A tryptophan set in a strand rich in aromatic residues is the most distinctive feature of the site examined here, on a cupin domain-containing protein from Thiomicrospira. The binder is an antibody Fv. Every structure and every conclusion about binding below comes from computational prediction, not measurement.

Target sequence: MARIEVRSDMTEQERIEKRVPHWPVWEKGVSVFPWFYEFEENCYIVEGEAIVMGGGMEPITIKAGDFVTFEEGLTCRWEITQPLKKHYQLG

Starting design: VH: QVQLVQSGAEVKKPGSSVKVSCKASGGSFITDIISWVRQAPGQGLEWMGGIIPFYGITNYAQKFQGRVTITADESTSTAYMELSSLRSEDTAVYYCARIVVDDGGKKIIVWGQGTTVTVSS VL: QSVLTQPPSVSEAPRQRVTISCSGSSSNIGSKNVNWYQQLPGKAPKLLIYYNNNRASGVSDRFSGSKSGTSASLAISGLQSEDEADYYCAASEGKILTTVFGGGTQLTVL

The two are predicted to dock like this:
């Protein structure tokens, strides 16, 4: 079963080493939508807050400062509760 | 419930362009991934390119780079594939395919019915 | 020819089991997931197996997929005449969205 991994402790130096600031940016306002991870996604949440629900797992809250990995094959539902901005990398 | 309906067959002259449409119904269009695949008579399946409308990302097979353009129009839930500088070897059935997820969390790939494009002088 | 290699045809008697192979490389099957499609004559392809071994909705449990190293297999047990079709494997390779197909395998049930 595909999982979501959240790190709230990633340092600025680690983000620079992973080149997160060079990843494309995505933004979305308050909304609810389903999503399927055809590809693994790594993302760093710059602003905002969302609840992600999927696959019988407990709901996960993600917020600014979190680095999140969504495994390939995950089906989920996003509820963006505060306008969200993230850097993301597919694949 | 989830469907893709493609535009009708086309007969084209060499050197011209064709634009095939693929209208989605059911599910959420913006969260879909849409691919275009063609099949020449008696041949296998050949991937041409795809689009992730949610992120505005397109990628194309190297063979078609420079000749193919794939777009999506969220307001009409329609994807398009345009192939330019047509030649006789572009004669094929062109399919769109849509990746969606059902209510039970299962992956569904829905294919359009196909659009026959014939290139003849 | 095709990036993924499949036998051009296979045949087997009714109620028996057949396997269809799909050979690739470390850049596709070796590191990416495999889908299998069935194409009946004159029809659009239909998804059978996704992510190597998951059956699509409505697909009989007579169909199963597996992957080992750089190769994948589709197995069909209890063969029926309605299984006669072309079968294609597919996998990602390179940039996201990029898909490669096998050349297709024509199954005959004798």
């Amino acid at each position: 079963m595909a999982r979501i991994e959240v790190r709230s402790d990633m340092t600025e130096q680690e983000r620079i080493e992973k080149r997160v600031p060079h990843w494309p940016v995505w933004e979305k306002g308050v909304s609810v939508f389903p999503w399927f991870y055809e590809f693994e996604e790594n993302c760093y949440i710059v602003e905002g807050e969302a609840i992600v629900m999927g696959g019988g797992m407990e709901p996960i809250t993600i917020k600014a400062g979190d680095f999140v990995t969504f495994e390939e094959g995950l089906t989920c539902r996003w509820e963006i509760t505060q306008p969200l901005k993230k850097h993301y990398q597919l694949g | 419930q989830v469907q893709l309906v493609q535009s009708g067959a086309e007969v084209k002259k060499p050197g011209s362009s064709v634009k095939v449409s693929c209208k989605a119904s059911g599910g959420s269009f913006i969260t879909d991934i849409i691919s275009w695949v063609r099949q020449a008579p008696g041949q296998g399946l050949e991937w041409m390119g795809g689009i992730i409308p949610f992120y505005g990302i397109t990628n194309y097979a190297q063979k078609f780079q420079g000749r193919v353009t794939i777009t999506a129009d969220e307001s009409t839930s329609t994807a398009y594939m345009e192939l330019s500088s047509l030649r006789s070897e572009d004669t094929a059935v062109y399919y769109c395919a849509r990746i969606v997820v059902d209510d039970g969390g299962k992956k569904i790939i829905v294919w359009g019915q196909g659009t026959t494009v014939t290139v003849s002088s | 020819q095709s990036v993924l290699t499949q036998p051009p045809s296979v045949s087997e008697a009714p109620r028996q089991r057949v396997t269809i192979s799909c050979s690739g490389s470390s850049s596709n099957i070796g590191s990416k997931n495999v889908n299998w499609y069935q194409q009946l004559p004159g029809k659009a392809p239909k998804l059978l197996i996704y992510y190597n071994n998951n059956r699509a909705s409505g697909v009989s449990d007579r169909f199963s997929g597996s992957k080992s190293g750089t190769s994948a297999s589709l197995a069909i047990s209890g063969l029926q005449s309605e299984d006669e079709a072309d079968y294609y494997c597919a996998a990602s390779e390179g940039k996201i969205l990029t898909t490669v197909f096998g050349g297709g395998t024509q199954l005959t049930v004798l």

Numbering is sequential along each chain. Binder residues are marked heavy or light, and unmarked residues belong to the target. The tryptophan, W35, meets heavy T31 and heavy F54, while nearby F36 and E38 face both CDR-H3 and other binder loops. Each variant is built on, and compared with, the best design so far, called the incumbent.

The first variant combines heavy I33L/I52K with light N33I. Heavy I33 rests against E38, heavy I52 grazes W35, F39 and L90, and light N33 hydrogen-bonds to E72. If these replacements are made, the binder is predicted to bind far worse. No reliable pose emerges. A charge beside hydrophobic residues and a lost hydrogen bond are both plausible costs, but they cannot be separated.

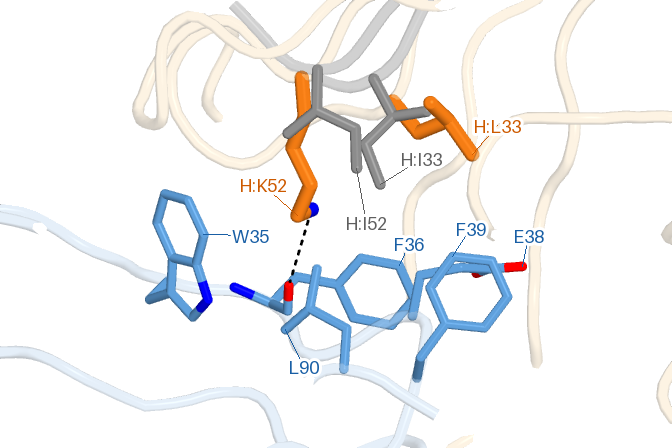
Heavy I52K and I33L near target W35, E38 and F39, with old side chains gray, new ones orange and target residues blue. Each close-up shows one of several predicted models, with close polar atoms joined by dashes; the discussion ignores those that don't recur across predictions.

Heavy Y55R/V101M comes with light L97F. Heavy Y55, in CDR-H2, packs against W26, E41, K86, Y88 and L90 and hydrogen-bonds to E41 and K86; heavy V101 contacts F36, and light L97 brushes F39. If the binder takes on these changes, its engagement will likely be impaired. The pose is uncertain, though arginine might suit E41 while repelling K86.

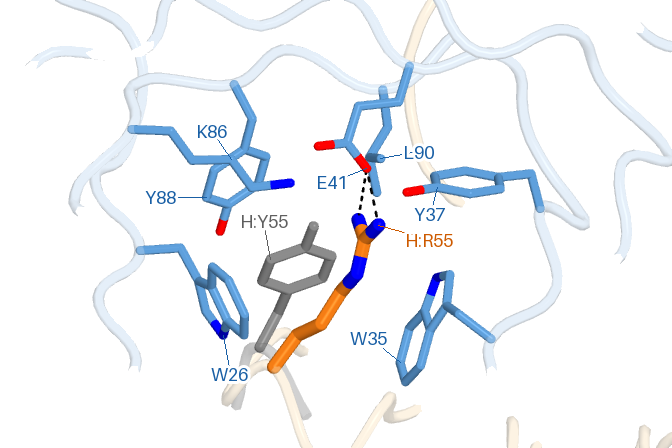
Heavy Y55R among target W26, E41, K86 and Y88.

Heavy Y55D replaces the same tyrosine alone. In the predictions, it appears to compromise binding severely. The model cannot place the binder with confidence. Aspartate probably fails to fill the aromatic pocket, and it brings a like charge toward E41.

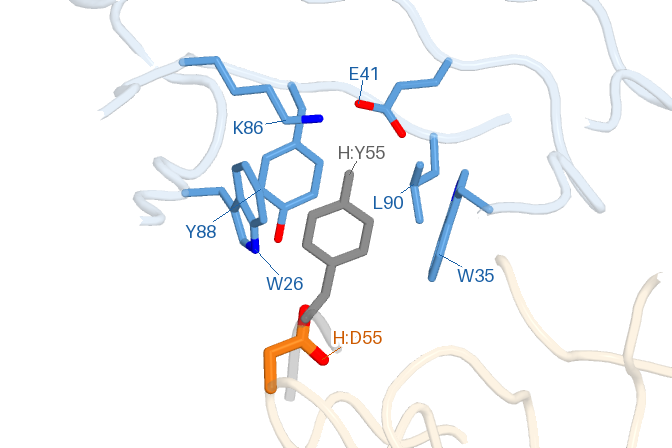
Heavy Y55D laid onto the earlier pose, with target W26, E41, K86 and Y88.

Heavy T31S/I99L alters a CDR-H1 residue lying on W35 and a CDR-H3 residue just reaching E38. Engineered into the incumbent, the pair roughly preserves predicted binding and is not retained. The serine still meets W35, and the leucine packs against F36 and E38, suggesting that both positions tolerate conservative changes.

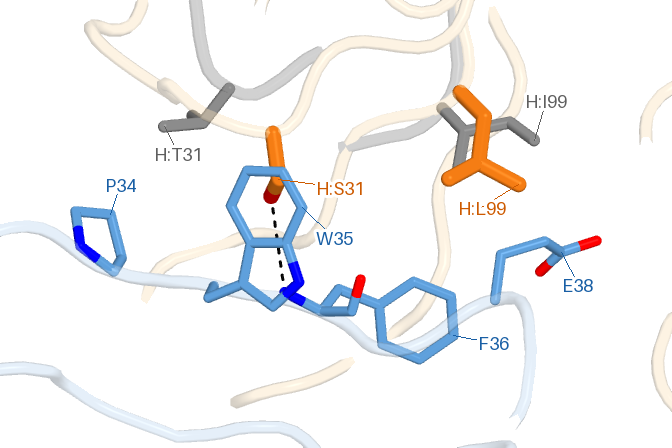
Heavy T31S and I99L beside target W35, F36 and E38.

Heavy Y55W and light Y51K replace the pocket tyrosine and a CDR-L2 tyrosine resting on F36. All told, this variant is predicted to bind much more weakly. It has no dependable pose. Tryptophan is bulkier and lacks the hydroxyl, while lysine gives up a ring, and either could be responsible.

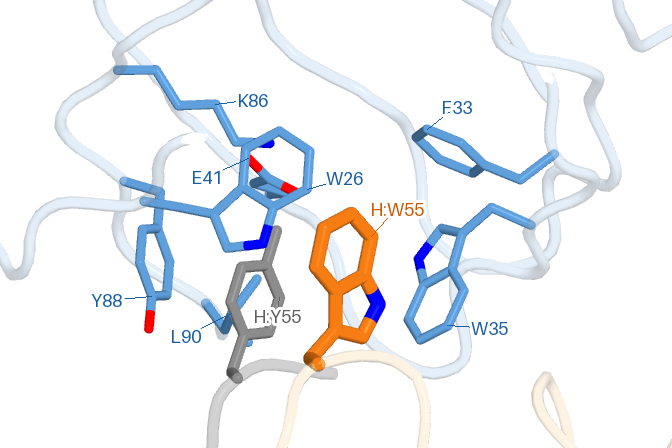
Heavy Y55W with target W26, W35, E41 and K86.

Heavy I57T/G105L is joined by light K32H. Heavy I57 skims Y88 and L90, heavy G105 scarcely reaches T75, and light K32 has no steady partner. With these replacements, the binder is expected to bind better, and all three enter the incumbent. Heavy L105 packs against G54, T75 and C76, with a backbone hydrogen bond to T75; light H32 hydrogen-bonds to E72; heavy T57 remains marginal. The new contacts at the edge of the site probably explain the gain, though no replacement is isolated.

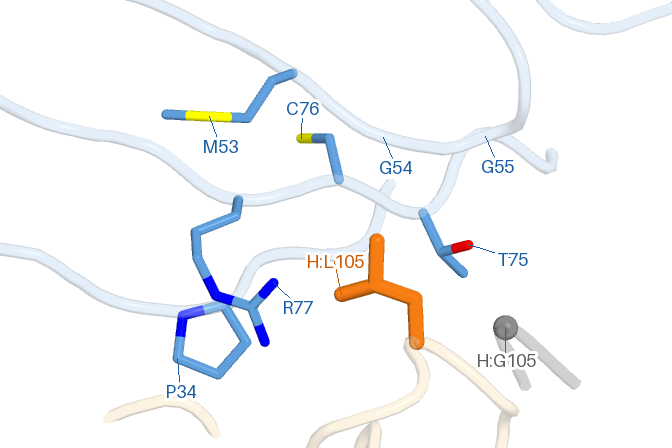
Heavy G105L beside target G54, T75 and C76.

Heavy L105D and light S92W replace that leucine and a CDR-L3 serine with no stable contact. If the binder takes them on, its engagement will likely suffer. The aspartate hydrogen-bonds to T75 but loses the packing, and the backbone bond from heavy D103 to R77 disappears. Light W92 packs against E38 and F39 and hydrogen-bonds to E38, which apparently does not compensate.

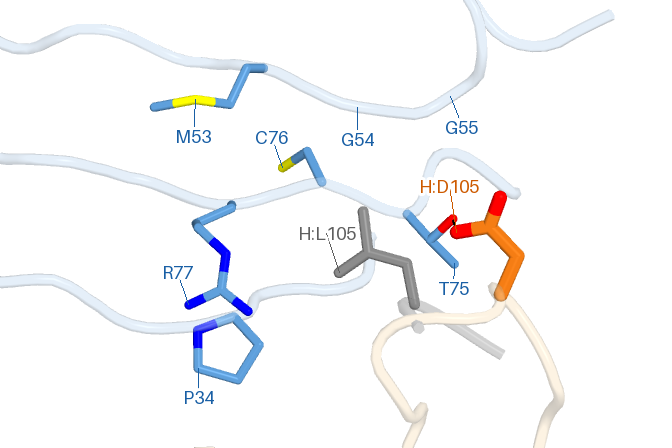
Heavy L105D near target G54, T75, C76 and R77.

Heavy T31L enlarges the threonine lying on W35. In the models, this single replacement appears to compromise binding. The leucine reaches F33, P34 and W35, and heavy V101 gains contact with W35 while heavy Y55 loses it. A larger side chain may disturb its neighbours' fit despite touching more of the target.

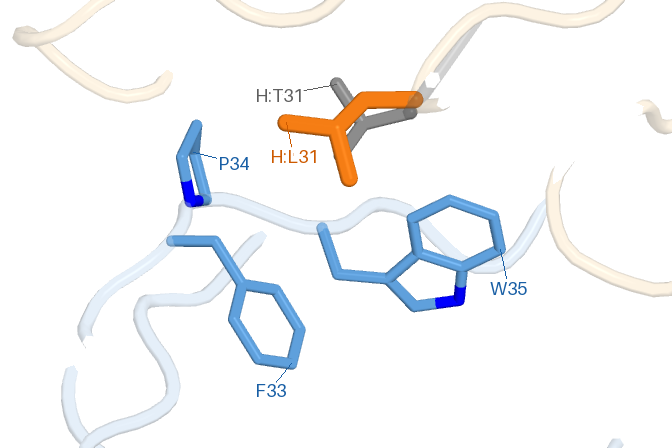
Heavy T31L against target F33, P34 and W35.

Heavy V100F changes a CDR-H3 residue that only grazes F36. Introduced into the incumbent, it tightens predicted binding and is carried forward. The phenylalanine is equally peripheral, and heavy Y55 loses its contact with W35, so the contacts do not explain the gain. An effect on loop shape is possible.

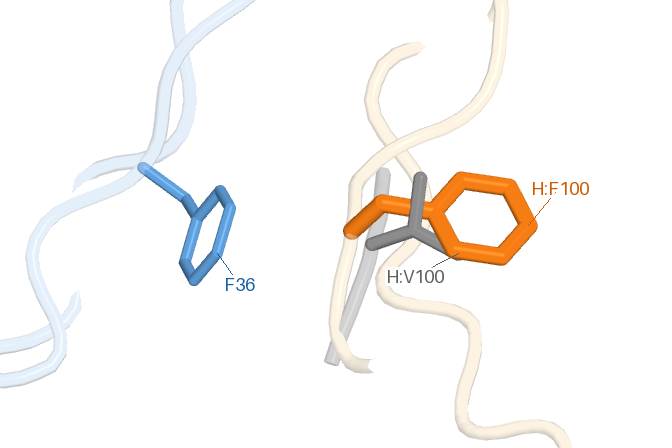
Heavy V100F near target F36.

Heavy L105G and light H32K restore two starting residues, replacing the leucine on G54, T75 and C76 and the histidine bonded to E72. Overall, the variant is computed to bind far more weakly. Neither restored residue holds a steady contact, and heavy I33 and I99 lose F36. At least one of the replaced side chains seems to help seat the wider interface.

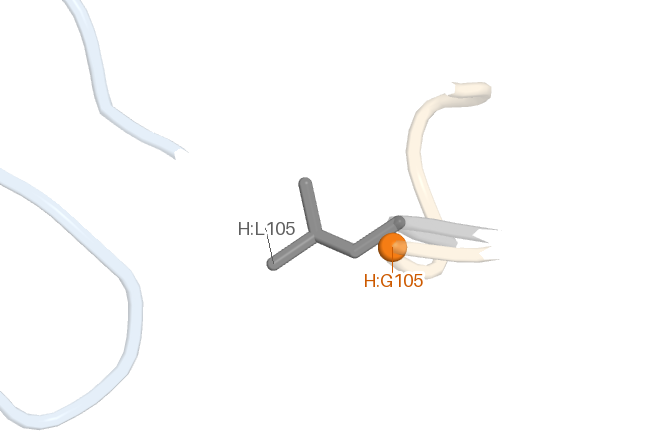
Heavy L105G, with the old binder laid onto the new pose and no target residue close enough to be drawn.

Heavy L105R and light L97F change the same leucine and one that brushes F39. If both replacements are made, predicted binding is worse. Light F97 packs against F39, but the arginine only skims G54, G55, G56 and T75, and heavy D103 again loses its bond to R77. As with aspartate, a charged side chain seems a poor substitute on this patch.

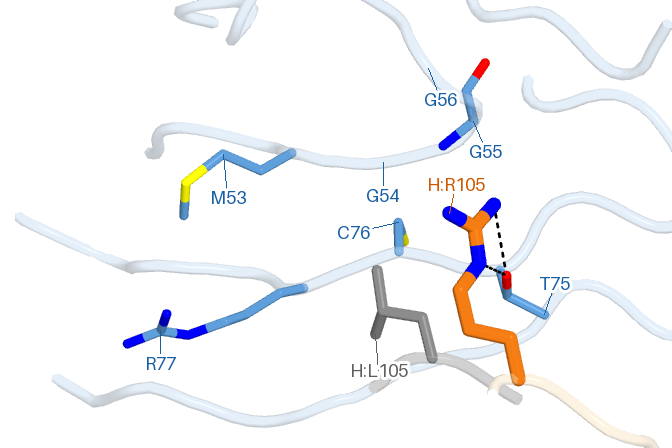
Heavy L105R near target G54, G55, G56 and T75.

Heavy T31M/V101F accompanies light Y51H. Heavy T31 lies on W35 and heavy V101 on P34, F36 and T75, while light Y51 now hydrogen-bonds to E38 and packs against G73. Should the binder adopt this set, its engagement will likely be greatly impaired. The pose shifts: the methionine meets P34 and W35, the phenylalanine keeps only F36, and the histidine has no steady contact. Crowding along the strand and the lost E38 bond may both contribute.

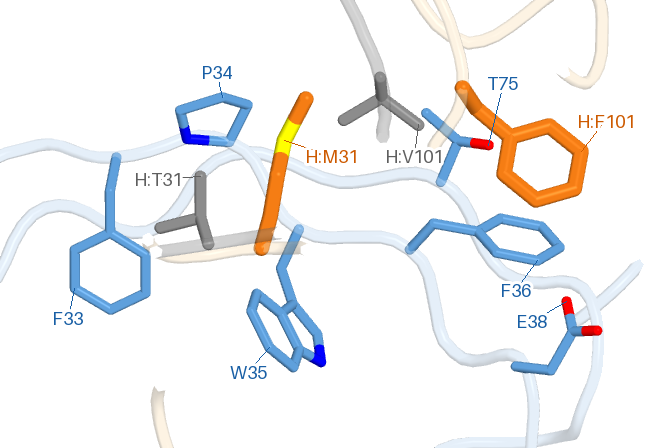
Heavy T31M and V101F along target P34, W35, F36 and T75.

Heavy I99D/D102Y replaces an isoleucine now packed against F36 and an aspartate at the fringe of R77. By prediction, the pair appears to compromise binding heavily. No trustworthy pose is found. Placing a carboxylate against the F36 ring is a plausible cause, although the tyrosine may share the blame.

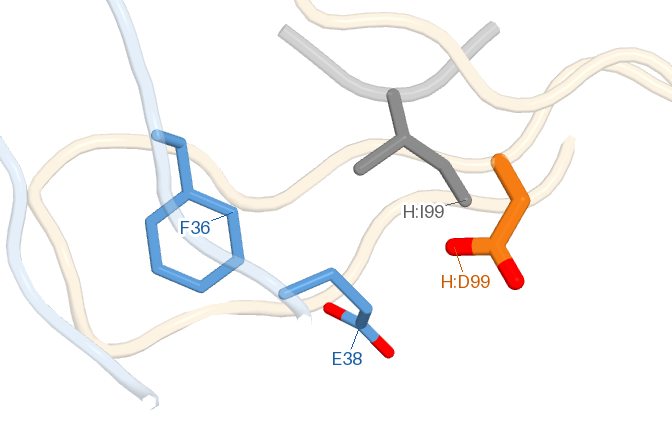
Heavy I99D beside target F36 and E38.

Heavy Y55T and light Y51N shorten the tyrosines bonded to E41 and K86 and to E38, respectively. Built into the incumbent, they loosen predicted binding sharply. The threonine barely reaches Y88, and the asparagine bonds to the G73 backbone instead of E38. Heavy I52 and F54 also lose W35, suggesting that the pocket tyrosine helps hold CDR-H2 in place.

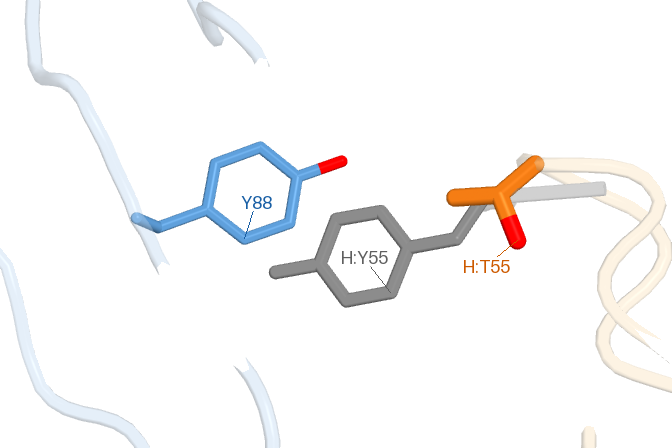
Heavy Y55T near target Y88, with the old binder laid onto the new pose.

Heavy F54M comes with light N33F. Heavy F54 packs against W26, K28, F33 and W35, and light N33 makes a backbone hydrogen bond with E72. All told, the variant is predicted to bind more strongly and becomes the incumbent. The methionine keeps the same partners, light F33 packs against E72 and G73, and light L97 settles on F39. Added light-chain packing or a more adaptable heavy-chain side chain could account for the gain.

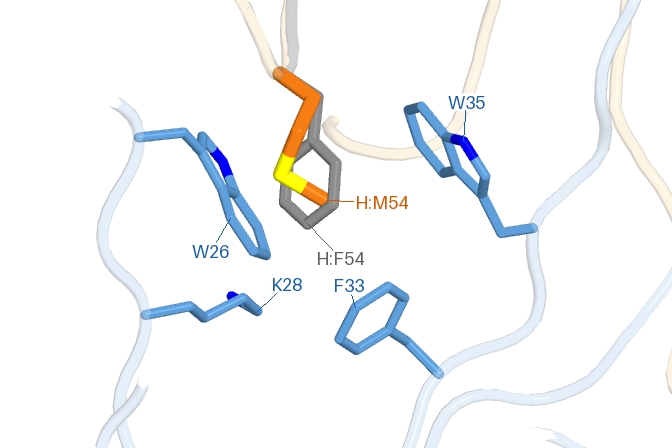
Heavy F54M among target W26, K28, F33 and W35.

Heavy I33N/I99T/K107L replaces an isoleucine spanning F36, E38 and F39, another on F36, and a lysine forming a salt bridge with E38. If these changes are made, the binder is expected to bind about equally well, so the incumbent stands. All three new residues contact F36, and the asparagine hydrogen-bonds to E38. These contacts may offset losing the salt bridge and the bond from light Y51 to E38.

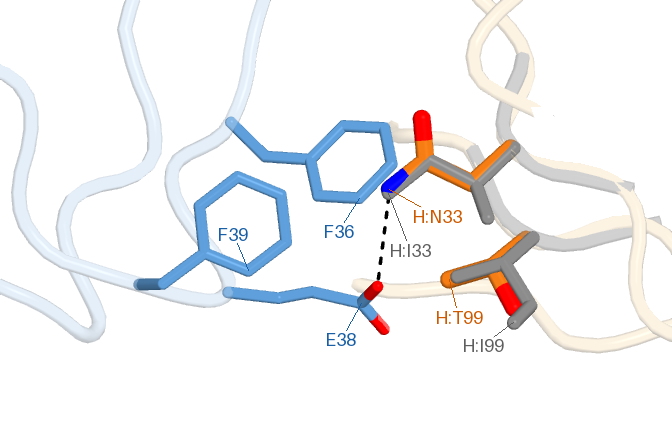
Heavy I33N and I99T with target F36, E38 and F39.

Heavy T31L/I33N changes the threonine, now lying on F33 and W35, and the same spanning isoleucine. If the binder takes on this pair, its engagement will likely be much reduced. The leucine meets P34 and W35, and the asparagine retains only a hydrogen bond to E38, which loses both heavy K107 and light Y51. The leucine's earlier cost is probably compounded by lost packing on F36 and F39.

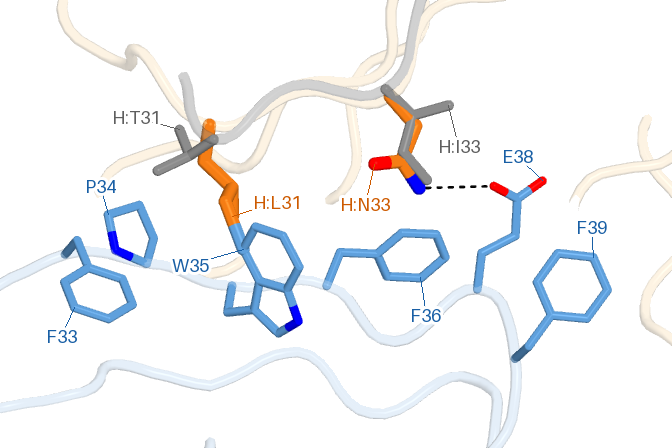
Heavy T31L and I33N along target P34, W35, F36, E38 and F39.

The best design overall carries heavy F54M/I57T/V100F/G105L and light K32H/N33F. It is predicted to bind far better than the starting design, with a confidently modelled interface.

Final design: VH: QVQLVQSGAEVKKPGSSVKVSCKASGGSFITDIISWVRQAPGQGLEWMGGIIPMYGTTNYAQKFQGRVTITADESTSTAYMELSSLRSEDTAVYYCARIFVDDGLKKIIVWGQGTTVTVSS VL: QSVLTQPPSVSEAPRQRVTISCSGSSSNIGSHFVNWYQQLPGKAPKLLIYYNNNRASGVSDRFSGSKSGTSASLAISGLQSEDEADYYCAASEGKILTTVFGGGTQLTVL

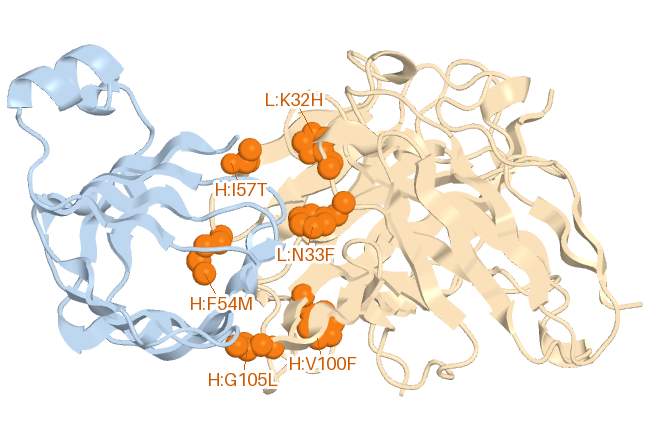
The final complex, with the target pale blue, the binder pale orange and side chains that differ from the start as orange spheres.

For this target, the predictions favor tyrosine at heavy 55, packing among W26, Y88 and L90 while bonding to E41 and K86; every variant replacing it fares worse. Along the strand from F33 to F36, they favor a small residue at heavy 31, methionine or phenylalanine at heavy 54, and modest hydrophobic side chains at heavy 33, 52, 99 and 101. E38 appears to want polar partners, supplied by heavy K107 and light Y51, although the salt bridge can be traded for other contacts. At the edges, the favored design places leucine at heavy 105 against G54, T75 and C76, with light H32 and F33 around E72. Phenylalanine at heavy 100 helps without an evident contact to explain it. The predictions discourage bulk at heavy 31 and, less certainly because other replacements came with them, charge at heavy 52, 99 or 105 and loss of light Y51.